# Mutating a minibinder against a bacterial CBS domain protein

The target is a bacterial CBS domain-containing protein. Its binding site spans helices and loops, with hydrophobic patches among charged residues.

Target sequence: MLYQEIMEDEQAEMDQQLEEPTKRLEPHQVQVPLRSLMRPALTMPLGASVQEAVDAMLEHGLGYVVVVSEDGRLVGIFGERDVLLKILDKVDAELCDLAVTDYMAPGPQTLHADDSLDTAIVHMATGRFRHIPIVDSDNRPVGMVSIRHIIKYLVEHFPQEILTLPPRPVRDAMRSREGA

Starting minibinder, 93 residues: MTKKEVLMGFTAQRAGDAEFFELFKPLLKQFRKLAKEHGSPEVDNIVAMIENELDKLKDPARPYSRDLTPETKRELREEGVSLSFLDLPHISY

Folding the sequences together gives this model.
Amino acid sequence: MLYQEIMEDEQAEMDQQLEEPTKRLEPHQVQVPLRSLMRPALTMPLGASVQEAVDAMLEHGLGYVVVVSEDGRLVGIFGERDVLLKILDKVDAELCDLAVTDYMAPGPQTLHADDSLDTAIVHMATGRFRHIPIVDSDNRPVGMVSIRHIIKYLVEHFPQEILTLPPRPVRDAMRSREGA
Amino acid sequence: MTKKEVLMGFTAQRAGDAEFFELFKPLLKQFRKLAKEHGSPEVDNIVAMIENELDKLKDPARPYSRDLTPETKRELREEGVSLSFLDLPHISY
């Protein structure tokens, strides 16, 4: 119960935190750099067809690809929504004859590997993004952060923070999480 | 790749995502209660992020239903594709 943390003097609270499991979510743990949880980005070259992009998305179980220039710099993002909104009922052509660059979203929002996890959470919460490309100072993709990976990270750390809040009947949620 | 094949592929991925997030639904209820009780901006942002994701997954066909023509939906039904999610009330069209 977080009542103990509120009523604890600094000594007792410090000792308890030092001895508790590493899965407790501390405020600084959502201020961690994105390099700590980012994954490899799925990239496609400028000359890729829509068919190739769809095949790659389906093969890797992802909803988007990052389009890069010949020297590897980010130029756009293309995903299943582009296929649905711009192509499927709009264009009477084979997907293999369509260039990804004609339908992609240019200049997507990106973050850097040193950006904080809480920044990505805010972007996803307000911008409704499922994926954010992570780029270096030369605008080259070095990774990707997905909402699935962030939620997995938070579940591993956030439930301990929840357990230290005032006593409430949250046992059903905790039981179901453990059953997963 | 045909329209049917594309839609079936993306729909299968969305169904897999929905199954994944079913594991986190009970935890989300706990997050909502804590956000409401404590008003922390950090918790509020986490809850909002998860709620937005779950709203997208509650109706995995929602983006498809809104943007597909009635003719395309008919073609998919004629091919035997189950599109029950396309008949849900209040889908944005």

All structures here are modeled, so read every effect on binding as a prediction, not a measurement. Mutated residues always belong to the binder, and their contact partners to the target.

## Step 1: L7I/F20G

Problem: In binder helix 1, L7 rests on target L88 and F20 on R148. What follows from reshaping one side chain and deleting the other?

Solution: The pair is predicted to be tolerated, and the start remains the running best. The pose shifts, I7 keeps L88 and G20 has no lasting partner, suggesting the ring is dispensable in this setting.

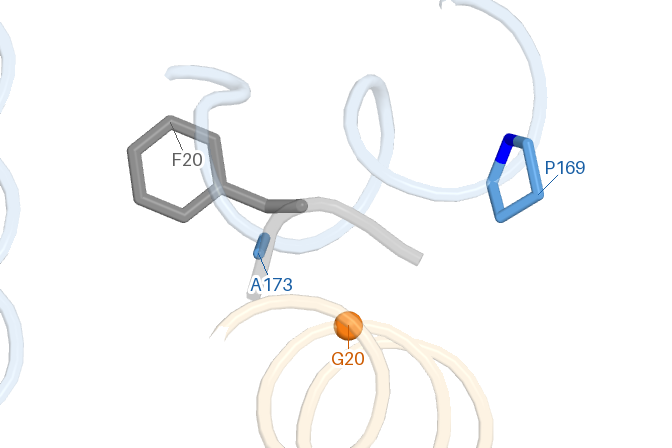
F20G near target P169 and A173, with the old binder overlaid on the new pose (old side chain gray, new residue orange, target blue). The close-ups each come from a single predicted structure, whose polar contacts are dashed; the description keeps to bonds found in a majority of the models.

## Step 2: L23Y/D67L

Problem: L23 in helix 1 has no stable contact, while D67 in helix 2 lies against target L85. How do tyrosine and leucine fare?

Solution: This variant is expected to be a much stronger binder and becomes the running best. In a shifted pose, L67 covers L84 and L85, and its backbone hydrogen-bonds to K90. Leucine plausibly suits this greasy patch better than a carboxylate. Y23 finds no steady partner, but neither mutation is tested alone.

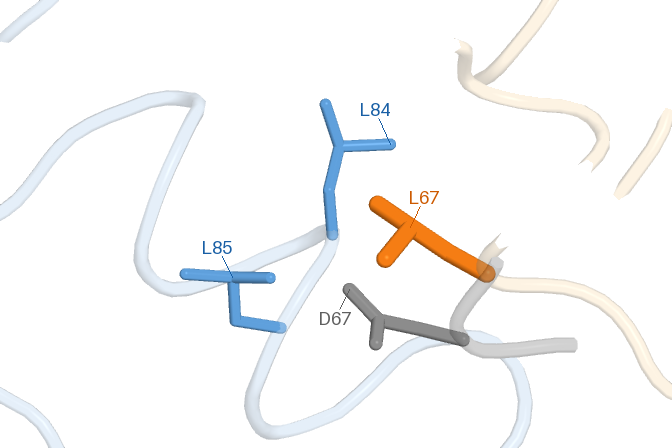
D67L beside target L84 and L85.

## Step 3: K3L/N45H

Problem: K3 in helix 1 touches target L88 and forms a salt bridge with D89. N45 in helix 2 grazes I121, V122 and A125. What happens when both change?

Solution: The pair is predicted to impair binding and is dropped. H45 meets V122, and L3 keeps L88 but cannot pair with D89. Binder L67 also loses its bond to K90, so lost polar contacts may contribute.

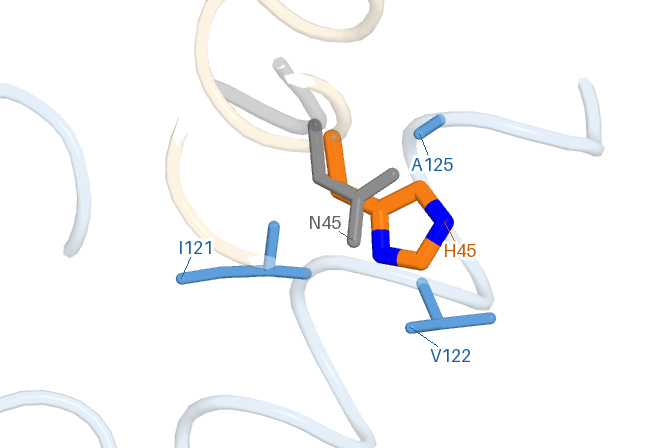
N45H with target I121, V122 and A125.

## Step 4: F20Y

Problem: F20 now only brushes target R148 and K152. Does adding a hydroxyl matter?

Solution: It is predicted to be damaging, so F20 stays. Y20 leans on K152 and hydrogen-bonds to E156, but the pose moves. Binder M49, K56 and L67 each lose a contact, which may outweigh the new bond.

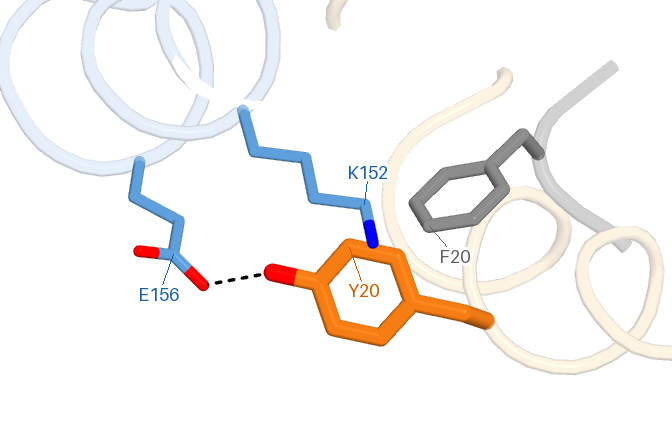
F20Y with target K152 and E156, the old binder overlaid on the new pose.

## Step 5: F10K/L27M

Problem: In helix 1, F10 nestles among target V54, M57, L58, E80 and V83, while L27 skims V155. What do lysine and methionine do here?

Solution: A far weaker binder is expected, and neither mutation is kept. No reliable bound arrangement emerges. Burying a charge in a largely hydrophobic pocket is the likely cause, though L27M may contribute.

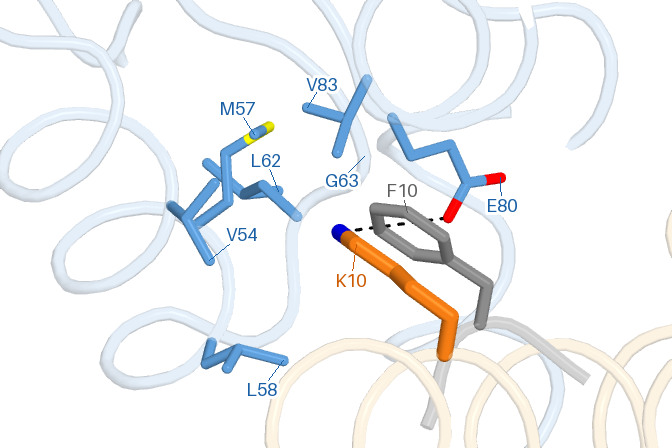
F10K among target V54, M57, L58, E80 and V83.

## Step 6: F20S

Problem: Given its faint contact with target R148 and K152, can F20 become a small polar residue?

Solution: Serine is predicted to impair binding severely and is discarded. S20 grazes R148, the pose shifts, and binder L67 loses its K90 bond. Local contacts do not explain so large an effect, especially as glycine is tolerated in step 1's different background.

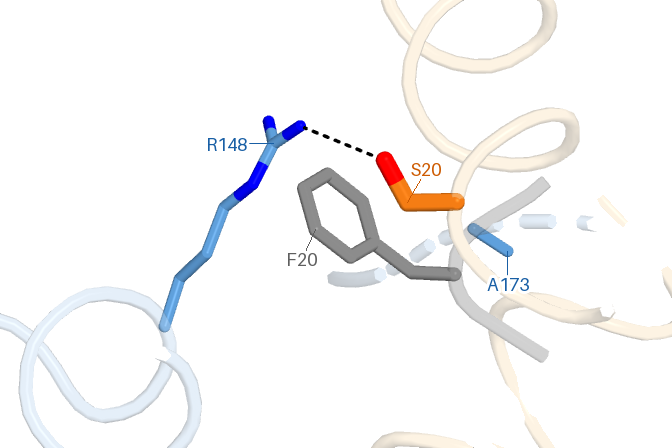
F20S with target R148 and A173, the old binder overlaid on the new pose.

## Step 7: F24Y/N45H

Problem: F24 in helix 1 sits on target I151, and N45 lightly touches I121, V122 and A125. How do two polar rings compare?

Solution: The variant is expected to be a weaker binder, so the running best stands. Y24 reaches I151, V155, L165 and M174, while H45 meets I121 and A125. The shifted pose costs binder K56, L67 and I91 contacts, perhaps outweighing those gains.

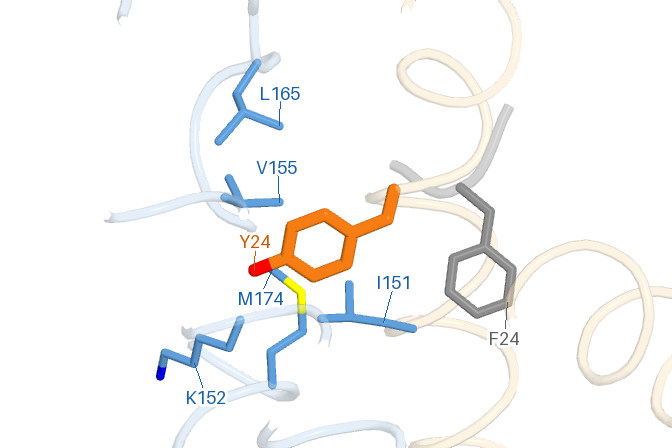
F24Y among target I151, V155, L165 and M174.

## Step 8: H38V/E42Y

Problem: Loop residue H38 touches target R24. E42 in helix 2 touches V30, close to the like-charged D118. What do valine and tyrosine bring?

Solution: Together they are predicted to be highly damaging and are set aside. V38 keeps R24, and Y42 contacts V30 and D118 without the repulsion. The pose shifts, however, and contacts lost at binder K56, L67 and L68 may explain part of the cost.

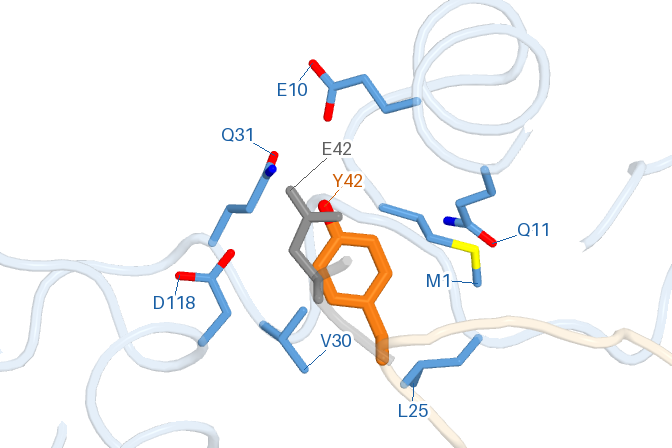
E42Y near target L25, V30 and D118.

## Step 9: P60M

Problem: P60 in helix 2 has no persistent target contact. Does methionine change anything?

Solution: It is predicted to improve binding greatly, giving a new running best. M60 lies against E80 and R81. As the pose shifts, binder K3 trades its D89 salt bridge for hydrogen bonds to the backbone of V91 and A93. Longer reach and relief of proline's strain on the helix are both plausible reasons.

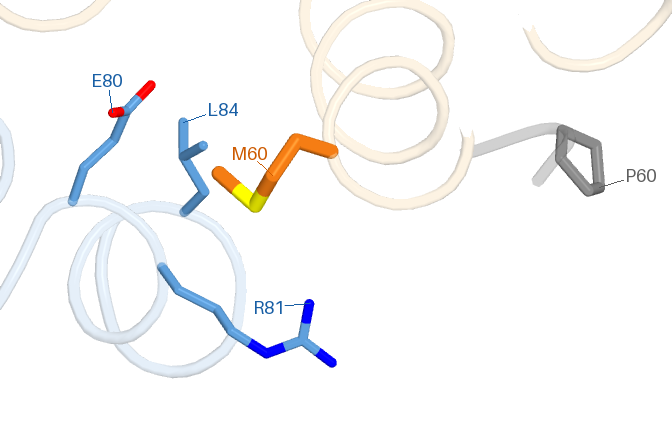
P60M with target E80, R81 and L84, the old binder overlaid on the new pose.

## Step 10: K56E

Problem: K56 in helix 2 lies along target R128 and R130. What does reversing its charge do?

Solution: The reversal is predicted to be tolerated but is not carried forward. E56 keeps R130 and forms a salt bridge with R81, a gain possibly offset by losing R128 and contacts elsewhere.

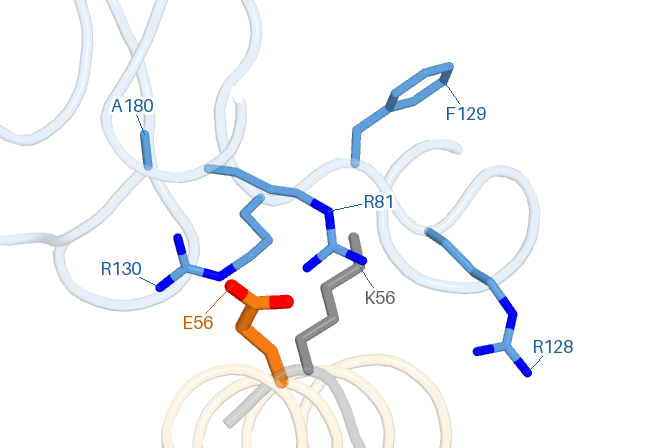
K56E with target R81, R128 and R130.

## Step 11: G16K/E42Y

Problem: G16 in helix 1 lacks a steady partner, and E42 touches target V30. How are larger side chains received?

Solution: Predicted binding is about the same, leaving the running best in place. K16 finds no partner, and Y42 moves onto D118. This casts suspicion on H38V in step 8, although the backgrounds differ.

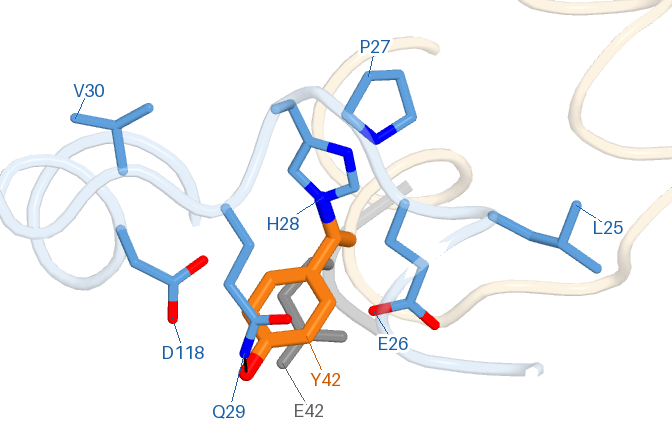
E42Y near target P27, V30 and D118.

## Step 12: Q30E/K56R

Problem: Q30 in helix 1 hydrogen-bonds to target T164, while K56 contacts R128 and R130. Can close chemical relatives stand in?

Solution: The pair is predicted to be tolerated, without being adopted. E30 only skims T164 and L165, and R56 stays against R130 despite their like charges. New contacts at binder M1, Y23 and F31 may compensate.

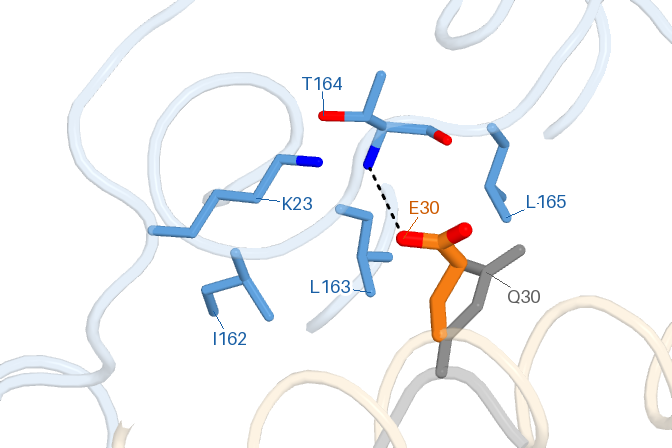
Q30E near target I162, T164 and L165.

## Step 13: E53D

Problem: E53 in helix 2 forms salt bridges with target R130 and R148 and touches I147. Does the acid's length matter?

Solution: Shortening it is predicted to impair binding, so E53 stays. D53 holds R130 and I147 but loses R148, suggesting that glutamate's extra methylene lets it reach both arginines.

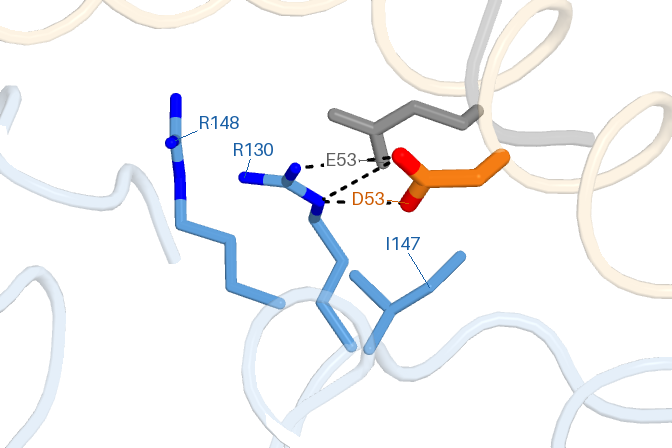
E53D with target R130, I147 and R148.

## Step 14: R66Y

Problem: R66 in helix 2 hydrogen-bonds to the backbone of target L84 and pairs with D89, near the positive K90. What about tyrosine?

Solution: Little change in binding is expected, and R66 is retained. Y66 hydrogen-bonds to D89, and relief from K90's repulsion may balance the lost interactions.

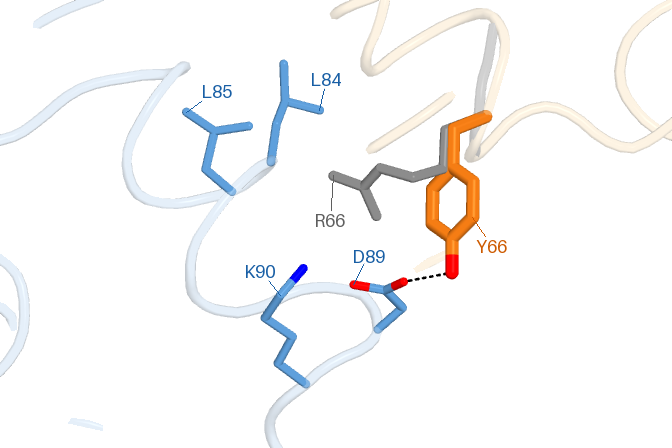
R66Y with target L84, L85, D89 and K90.

## Step 15: A48S

Problem: A48 in helix 2 faces target A125. What does a hydroxyl do to this contact?

Solution: Serine is predicted to be tolerated, and the running best is unchanged. S48 still touches A125, probably because it is nearly as small as alanine.

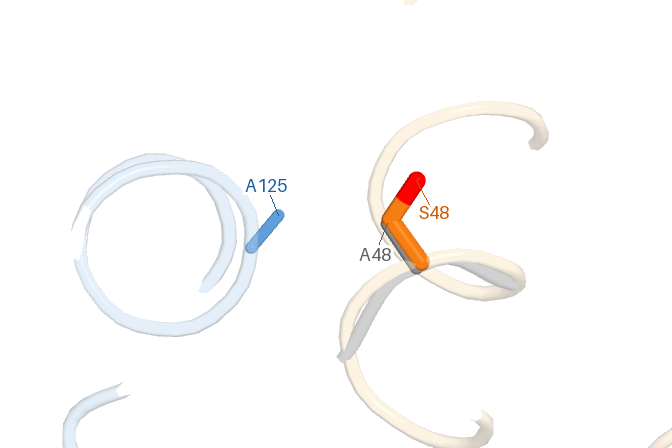
A48S beside target A125.

## Step 16: R14Y/Y23L

Problem: In helix 1, R14 pairs with target E80, touches R177 and lies near R130. Y23 grazes I151, V155, L165 and P166. What if both are replaced?

Solution: A weaker binder is expected, and the pair is dropped. In a shifted pose, L23 meets R168 and Y14 scarcely reaches E80. The lost salt bridge is a plausible cause, but the two effects cannot be separated.

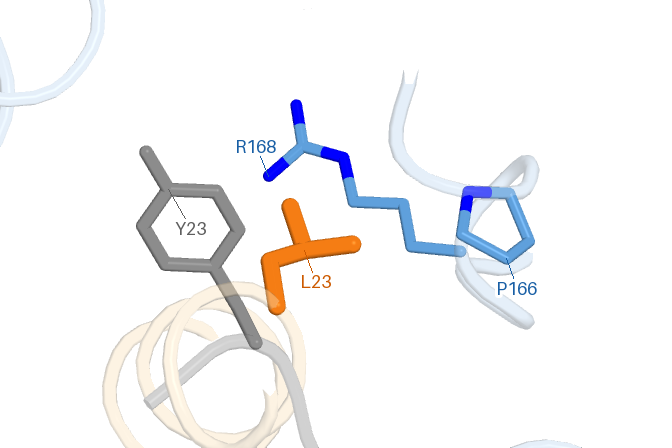
Y23L with target P166 and R168, the old binder overlaid on the new pose.

## The resulting design

The overall best carries L23Y/P60M/D67L, a combination predicted to be highly advantageous over the start.

Final sequence: MTKKEVLMGFTAQRAGDAEFFEYFKPLLKQFRKLAKEHGSPEVDNIVAMIENELDKLKDMARPYSRLLTPETKRELREEGVSLSFLDLPHISY

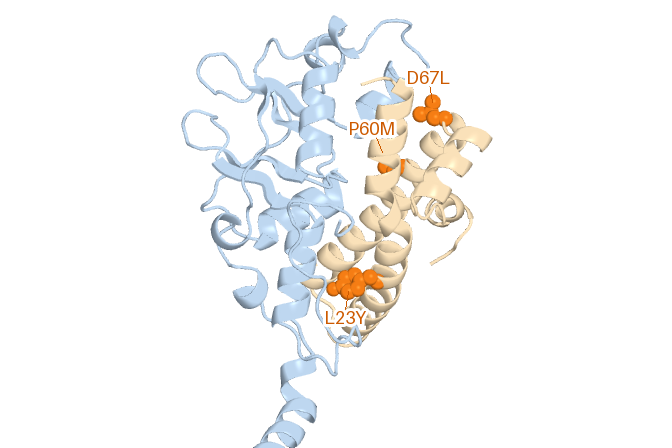
The final complex, with the target pale blue, the binder pale orange and side chains that differ from the start as orange spheres.

## What this target wants

The predictions favor a broad hydrophobic interface. Binder F10 fills the pocket around target V54, M57 and V83. Binder F24, L27, I46, M49 and I50 cover the surface around target I121, I147 and I151. Methionine at binder position 60 reaches target E80 and R81, while leucine at 67, alongside tyrosine at 23, is favored at the target's L84 patch.

Among charged residues, they favor glutamate at binder position 53, long enough to bridge target R130 and R148, and probably arginine at 14, opposite target E80. Binder positions 48, 56 and 66 accept the substitutions tried.

They argue against tyrosine or serine at binder position 20 and a shorter acid at 53. Evidence from paired mutations also cautions against lysine at 10, valine at 38 and histidine at 45. A new local contact is worth judging together with whatever the rest of the interface gives up.